# Nanobody mutations against a Syntrophorhabdus surface-adhesin protein E-like domain

The target is a surface-adhesin protein E-like domain-containing protein from unclassified Syntrophorhabdus.

Target sequence: MRLLSGVALLTAILLSVGQAESKEWVNLMSDSDYQYAYEKDSIVHPGKDVVNVWVRRECKDEAARQRVVAGRKEDPVLYKDYRGSKQLIEINCVKRTMDVLSSADYKSNGDTLWSMTFSIRNPDQIPPGSRIDNVADIVCGKE

Starting nanobody, numbered sequentially along the chain: QVQLQESGGGLVQPGGSLRLSCAASGTLSIPKSMGWYRQAPGKERELVASIIGGWFIYYAESVEGRFTISRDNVKNTLYLQMNSLKPEDTAMYYCRDKGRDSWGQGTQVTVSS

Computed backbone of the complex, before any changes:
């Protein structure tokens, strides 16, 4: 069949990927700079009413990336190749809280710019109507 | 415990800009959720902007489009860029680590001609 080359297994979205095969990222909302997404196959339920999921925000295009990098006054050399960020988040679907378990910033080539795994749990209330509220509606409704 | 130190306040004319900083120290882990609050004389303290989980941003309607919250994870510092300042933005501005319910001492912002 056609596409042994580049291990591209999908249409346009995944055909842009010459990097390691990734799990399916499902698009969420976007803003002027970023496209947000969650990783469908990362959803796990570590306890009652609780969902863990990887979420991502990625610069929409090169113009957006340049705006994001230009607006970063701190560590401009380190972040000149910034492409996006991902986080492992934990949502309590009943209490409507979220917590971040792990966070990473990465370059266009996939290399990590910065990462941290958080040892202390600090759930925070999800504001109604916020972007994270929308994520919670999606992942809590599809359990 | 976390210690928060605000800076960058001052006197500015309407239409001007200020950039507030909040350096966080005294903790083994970076505060994940932080916010800027303000209190004008005779008013209750109100939320201005917050970063939830270090990433999800919320702004009060009165400042949306004029203020930008950001965070430097390497320096463990929270920022508030305030543009197009108005007299009604005059207040004491406080930084908060929401997870630990810890507050800074505040920095005064005064917008007056």
């Amino acid at each position: 069949m056609r596409l042994l080359s580049g291990v591209a297994l999908l249409t346009a979205i995944l055909l842009s990927v010459g990097q390691a095969e990734s799990k399916e990222w499902v698009n969420l909302m976007s803003d002027s700079d970023y496209q947000y997404a969650y990783e469908k196959d990362s959803i796990v339920h570590p306890g009652k009413d609780v969902v863990n999921v990887w979420v991502r925000r990625e610069c929409k295009d090169e113009a957006a990336r340049q705006r994001v990098v230009a607006g970063r006054k701190e560590d401009p050399v380190l972040y000149k190749d910034y492409r996006g960020s991902k986080q492992l988040i934990e949502i309590n679907c009943v209490k409507r809280t979220m917590d971040v378990l792990s966070s990473a910033d990465y370059k266009s080539n996939g290399d990590t710019l910065w990462s941290m795994t958080f040892s202390i749990r600090n759930p925070d209330q999800i504001p109604p109507g916020s972007r994270i509220d929308n994520v919670a509606d999606i992942v809590c409704g599809k359990e | 415990q976390v210690q928060l130190q605000e800076s960058g306040g001052g006197l500015v004319q309407p239409g001007g800009s200020l950039r507030l900083s909040c350096a966080a120290s005294g903790t083994l882990s970076i505060p994940k959720s932080m916010g800027w609050y303000r209190q004008a004389p005779g008013k209750e303290r109100e939320l201005v902007a917050s970063i939830i989980g270090g990433w999800f941003i919320y702004y009060a309607e009165s400042v949306e489009g004029r203020f930008t919250i950001s965070r430097d994870n390497v320096k463990n510092t929270l920022y508030l860029q305030m543009n197009s300042l108005k007299p009604e933005d005059t207040a004491m501005y406080y930084c908060r680590d929401k997870g630990r319910d810890s507050w800074g001492q505040g920095t005064q912002v005064t917008v007056s001609s």

All structures and outcomes here come from a prediction model, and real binding may differ.

## CDR1 beside the target's W114 and F118

Q: How does I to V at position 30, in CDR1, compare with the starting nanobody?

A: It ranks far higher. The binder's I30 lies against target W114 and F118, whereas the shorter valine makes no lasting contact. The binder repositions, bringing its P31 onto target F118, I52 onto I132 and W55 onto Y36, while its R19 loses a salt bridge to target E74. The benefit may therefore come from a better fit elsewhere. This design becomes the reference, the best so far, on which new mutations are made.

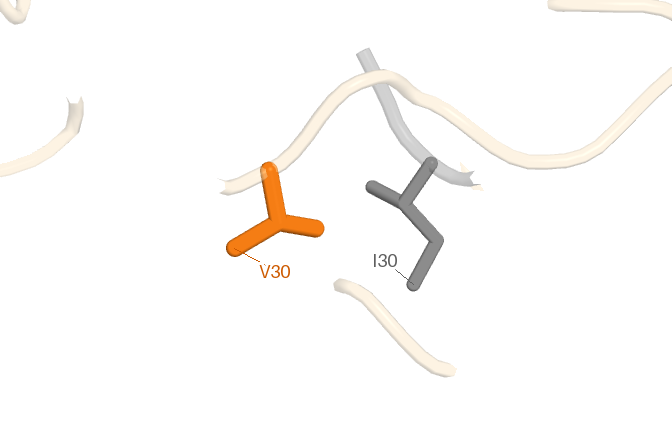
I to V at position 30, with the old side chain gray and the new orange; target residues, blue in close-ups, are too distant to appear here. Only one of the repeated predictions is pictured each time, with dashes for its possible hydrogen bonds; the text counts only contacts that most of the models share.

Q: What follows from P to V at position 31?

A: Predicted affinity increases. Valine keeps proline's contacts with target S103, W114 and F118 and also reaches V100. A branched nonpolar side chain probably fills this largely hydrophobic patch better, and removing the proline ring may free the loop. The binder's D72 also gains a salt bridge to target K73. This design is the new reference.

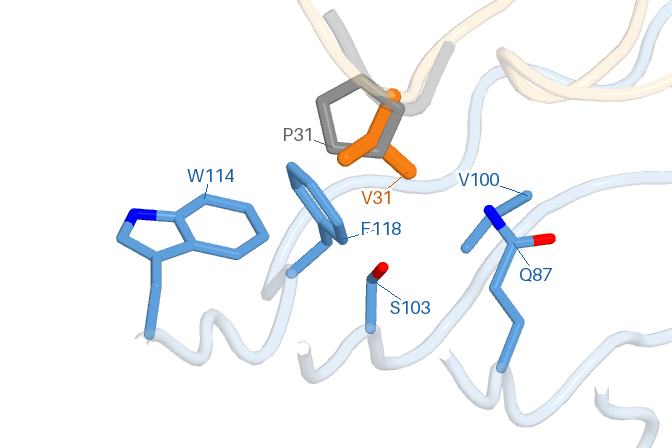
P to V at position 31, with target Q87, V100, S103, W114 and F118.

## CDR2 on the target's strands, and CDR1 near D99

Q: What does G to Q at position 54, in CDR2, do?

A: Computed binding goes down sharply. Glycine only grazes target R57, while glutamine rests against Q87. The binder shifts, losing the hydrogen bond from its G53 backbone to target Q87 and the contact of its I52 with I132. The loop may need glycine's small size or flexibility here. The reference stays.

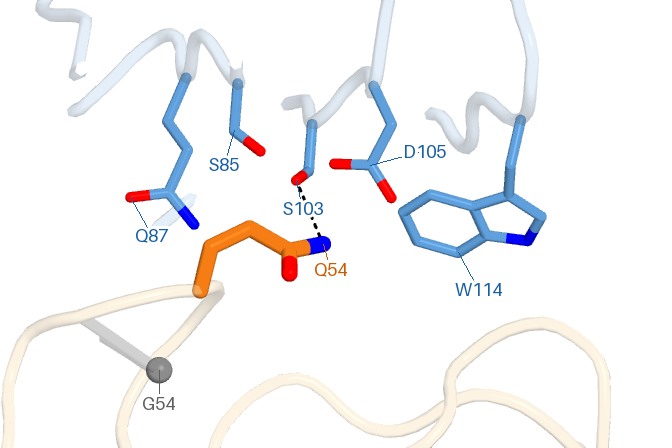
G to Q at position 54, with target S85, Q87, S103, D105 and W114.

Q: How does W to E at position 55 fare?

A: The design ranks far lower and is dropped. Tryptophan spreads across target Y36, V55, R56, R57, S85, K86 and Q87. Glutamate forms a salt bridge with R57 and a hydrogen bond with Q87, but leaves the rest of that surface, and the binder moves. These polar bonds apparently cannot replace the broad cover of an indole ring.

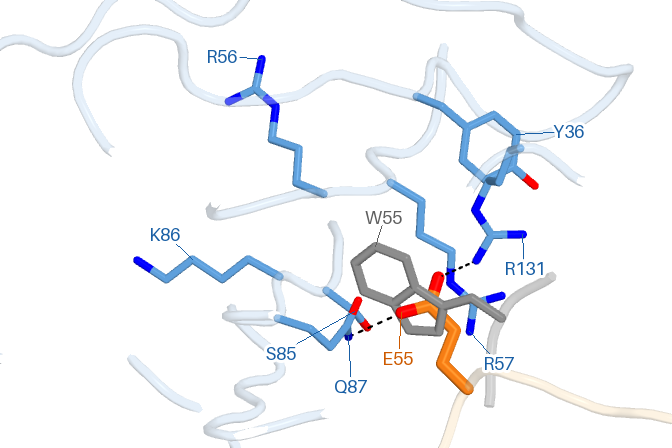
W to E at position 55, with target Y36, R56, R57, S85, K86 and Q87.

Q: What is the effect of K to E at position 32, in CDR1?

A: It is predicted to weaken binding greatly, and no reliable binding arrangement emerges. In the reference, lysine forms a salt bridge with target D99, hydrogen bonds to N122 and the backbones of V100 and I120, and leans on F118. Glutamate cannot donate those bonds and would probably repel D99. The mutation is discarded.

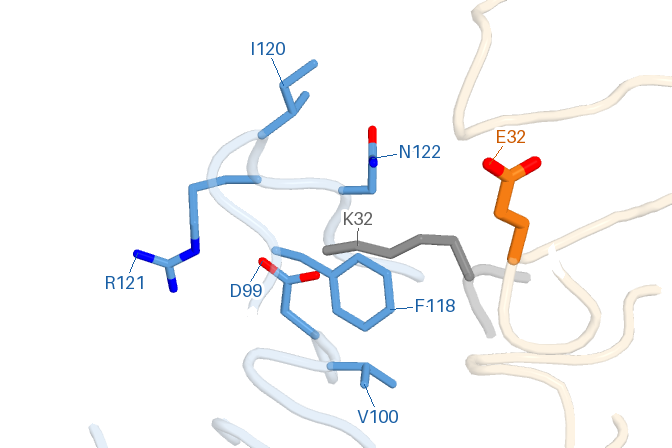
K to E at position 32, with target D99, V100, F118, I120 and N122.

Q: What happens with V to I at position 30, K to R at 32 and W to Q at 55 together?

A: Predicted affinity decreases steeply, and the binder's placement becomes uncertain. In the reference, V30 now touches target W114, K32 pairs with D99, and W55 covers the strands. Arginine preserves the charge, so losing the large ring is a plausible cause, though this design cannot separate the mutations. None is kept.

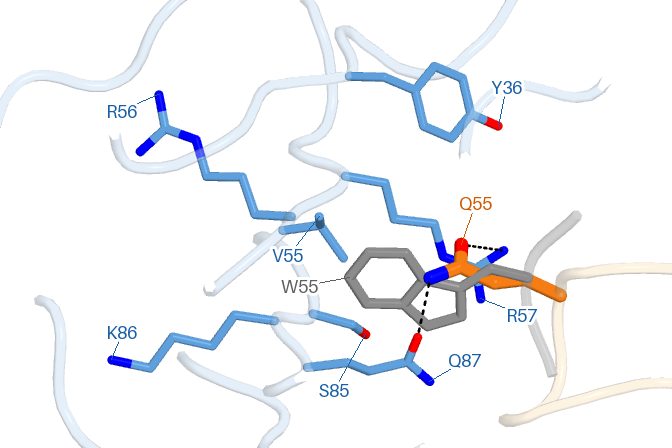
W to Q at position 55, with target Y36, V55, R56, R57, S85, K86 and Q87.

Q: Where does a design with S to T at position 33, F to Y at 56 and G to E at 99, in CDR3, rank?

A: Far below the reference, which stands. Threonine retains serine's hydrogen bond to target D124. Tyrosine stays on target I132 but trades Y36 for M98, and glutamate presses on target N122, which glycine only brushes. As the binder shifts, its K32 loses the hydrogen bond to N122 and its I52 leaves I132. The added bulk may unsettle the fit, but no single mutation can be blamed.

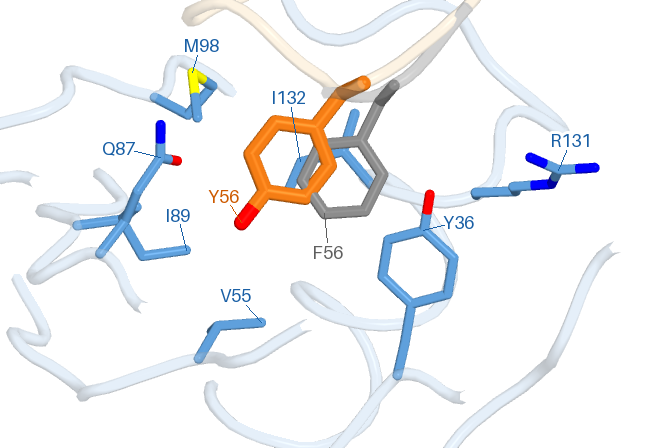
F to Y at position 56, with target Y36, V55, Q87, M98, R131 and I132.

Q: What does W to Q at position 55 do alone?

A: Computed binding goes down a long way, so tryptophan stays. Of the ring's broad footprint, glutamine keeps only a contact with target R57 and a hydrogen bond to Q87, and the binder again moves. Neutral glutamine fares poorly just as glutamate does, which points to lost surface more than to charge.

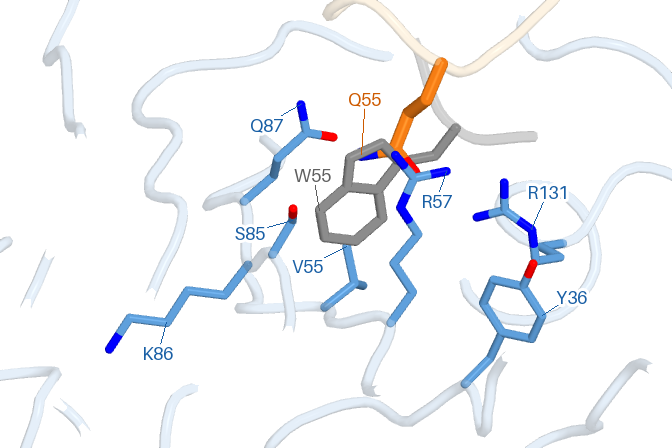
W to Q at position 55, with target Y36, V55, R57, S85, K86 and Q87.

Q: How do S to D at position 50, W to H at 55 and F to Y at 56 work in combination?

A: The design ranks much lower, with no dependable model of the complex, and is set aside. The binder's S50 sits at the edge of target D124, where aspartate could bring like charges together. Histidine offers a smaller ring than tryptophan, and tyrosine adds a hydroxyl where phenylalanine meets target Y36 and I132. Any of these could contribute.

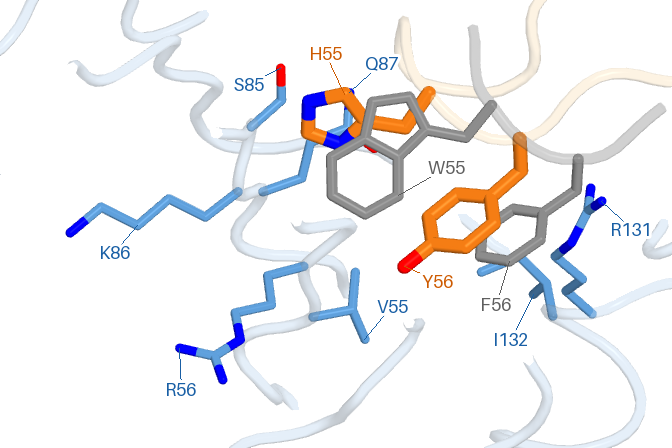
W to H at position 55 and F to Y at 56, with target V55, R56, S85, K86, Q87, R131 and I132.

Q: What comes of V to M at position 31, K to R at 32 and W to I at 55?

A: Together they are predicted to weaken binding considerably. The binder shifts, and methionine holds none of valine's contacts. Arginine keeps the salt bridge to target D99 but loses the hydrogen bonds to V100 and N122. Isoleucine reaches target V55, R56, R57 and Q87, but misses Y36, S85 and K86. Shape seems to matter as well as hydrophobicity, although the effects are mixed together. The reference is retained.

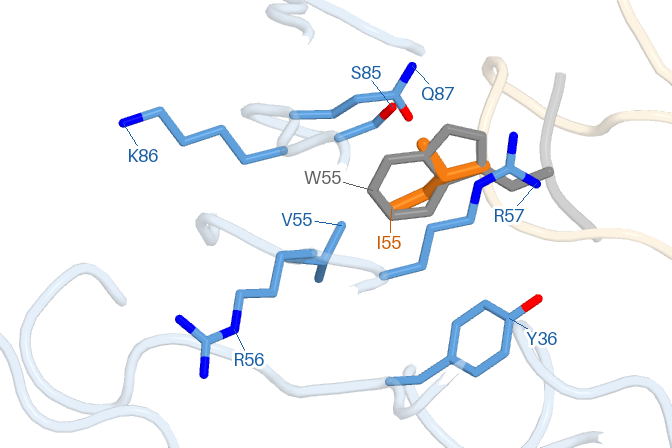
W to I at position 55, with target Y36, V55, R56, R57, S85, K86 and Q87.

## The target surface from M98 to D124

Q: What results from K to P at position 32, S to F at 33 and G to T at 99?

A: Predicted affinity decreases markedly, and the design is dropped. Proline touches target F118 but has none of lysine's polar bonds. Phenylalanine gives up serine's hydrogen bond to target D124 without finding a stable partner, and threonine settles on F118. The binder shifts and its V31 comes off target S103, W114 and F118, suggesting that the combination dislodges CDR1.

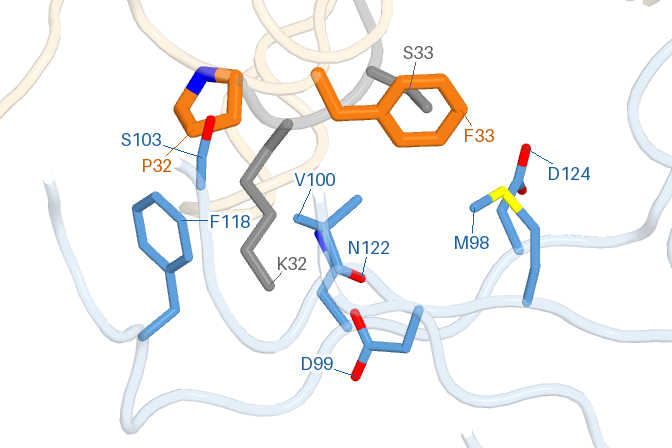
K to P at position 32 and S to F at 33, with target M98, D99, V100, F118, N122 and D124.

Q: How does a design with K to H at position 32, G to M at 53 and G to L at 99 compare?

A: It ranks about level with the reference, which remains in place. Histidine stays against target F118 and N122 but loses lysine's salt bridge and hydrogen bonds. Methionine preserves the backbone bond to target Q87 and adds contacts with M98, D99 and V100, while leucine rests on N122. The new packing may offset the lost polar bonds, so the salt bridge is evidently dispensable in this combination.

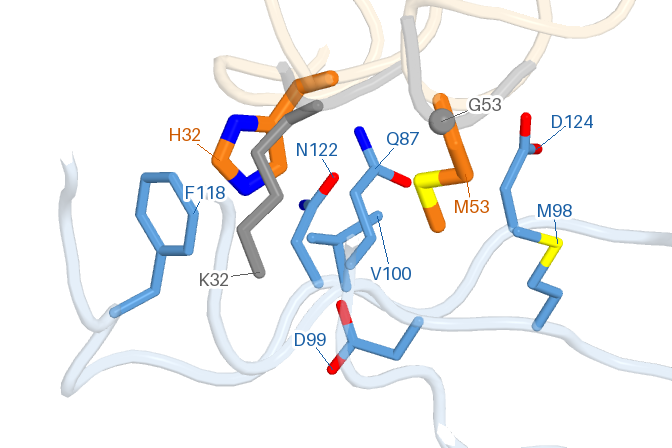
K to H at position 32 and G to M at 53, with target Q87, M98, D99, V100, F118 and N122.

Q: What does S to G at position 33 change?

A: Computed binding goes down heavily, and the model cannot place the binder with confidence. Glycine removes the hydroxyl that can hydrogen bond to target D124 and may also loosen the loop. The earlier threonine design keeps that bond yet ranks far lower too, with other mutations present, so the bond alone is no guarantee. Serine is kept.

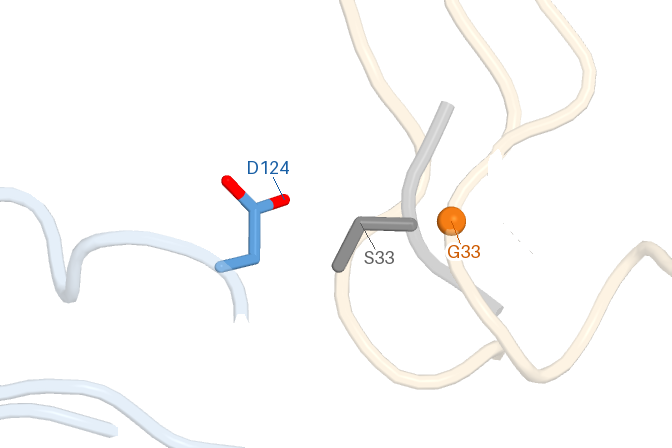
S to G at position 33, with target D124.

Q: What about K to R at position 32 by itself?

A: Predicted affinity is essentially unchanged. Arginine reproduces the salt bridge with target D99, the bonds to the V100 and I120 backbones and the packing on F118 and N122, though not the hydrogen bond to N122. Either long, positive side chain seems to suit this site. The reference keeps lysine.

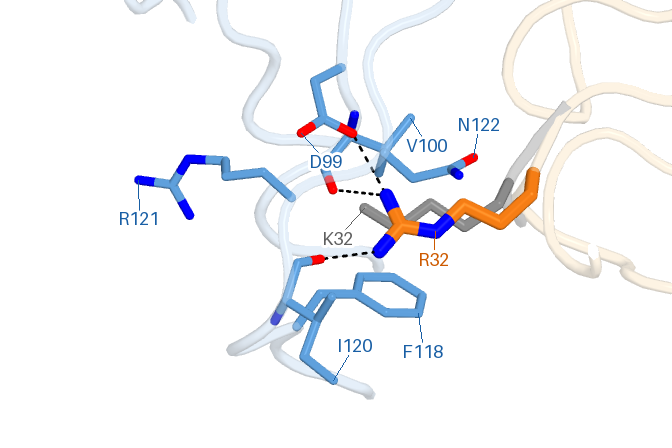
K to R at position 32, with target D99, V100, F118, I120 and N122.

## CDR2 around the target's Q87, M98 and I132

Q: How does I to A at position 52 turn out?

A: It ranks far lower and yields no trustworthy binding position. Isoleucine nestles among target M98, P127 and I132. Alanine's methyl group is probably too short to fill this nonpolar space, and the mutation is not carried forward.

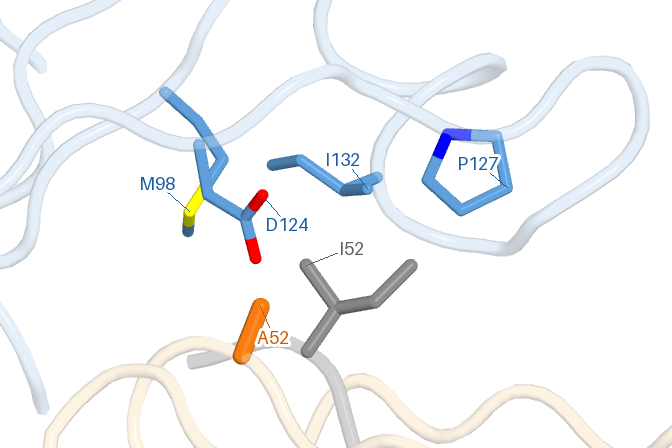
I to A at position 52, with target M98, D124, P127 and I132.

Q: What do V to I at position 30, K to R at 32 and G to A at 53 do together?

A: They are predicted to strengthen binding. Isoleucine loses valine's contact with target W114, and arginine keeps most of lysine's bonds. Alanine retains the backbone bond to target Q87 and now meets M98 in place of the binder's I52. The binder's L47 also reaches target P127, and its K98 adds a hydrogen bond to N122. Since arginine alone is neutral and valine was earlier preferred at 30, alanine is a plausible source of the gain, but it is never tested alone. This design becomes the reference.

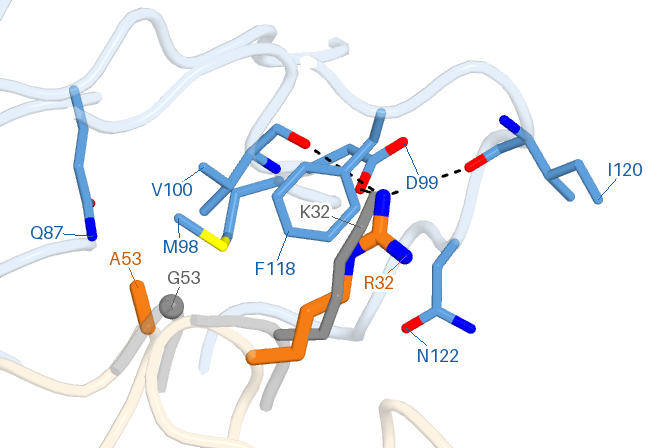
K to R at position 32 and G to A at 53, with target Q87, M98, D99, V100, F118, I120 and N122.

Q: On this reference, what does W to Q at position 55 do?

A: Computed binding goes down drastically, leaving no convincing model of the complex. Tryptophan still spans the target's strands in the reference, and the recent mutations apparently cannot make up for its loss. The reference stands.

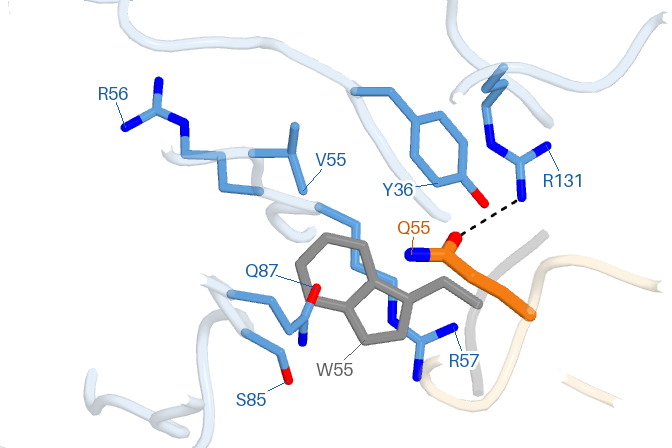
W to Q at position 55, with target Y36, V55, R56, R57, S85, Q87 and R131.

## The interface as a whole

The best design ranks far higher than the start and has a confidently predicted interface. It carries P to V at position 31, K to R at 32 and G to A at 53, with position 30 back at isoleucine.

Final sequence: QVQLQESGGGLVQPGGSLRLSCAASGTLSIVRSMGWYRQAPGKERELVASIIAGWFIYYAESVEGRFTISRDNVKNTLYLQMNSLKPEDTAMYYCRDKGRDSWGQGTQVTVSS

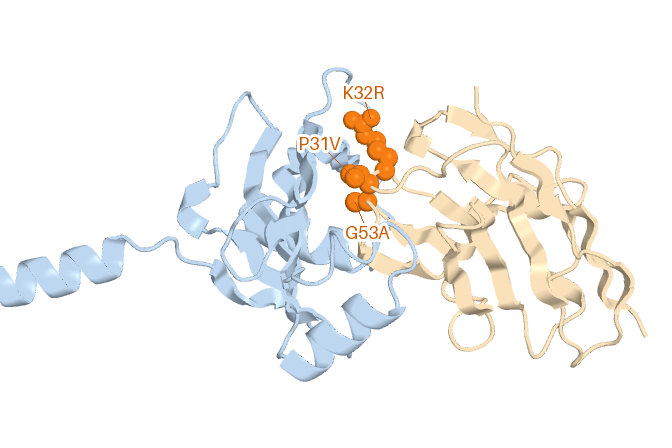
The final complex, with the target pale blue, the binder pale orange and side chains that differ from the start as orange spheres.

In CDR2, the predictions favor tryptophan at binder position 55, covering the target's strands around Y36, R57 and Q87, and a substantial nonpolar side chain at 52 against P127 and I132. Glycine suits 54, while alanine fits at 53 beside target M98, its backbone bonded to Q87. Phenylalanine remains at 56 on target Y36 and I132, with tyrosine tried only in combinations.

In CDR1, they favor valine at 31 against target V100, W114 and F118, lysine or arginine at 32 facing D99, and serine at 33 near D124. The choice at 30 appears to depend on its neighbors. The changes to avoid, according to the predictions, are a smaller side chain at 55, alanine at 52, glutamine at 54, glycine at 33 and a negative charge at 32.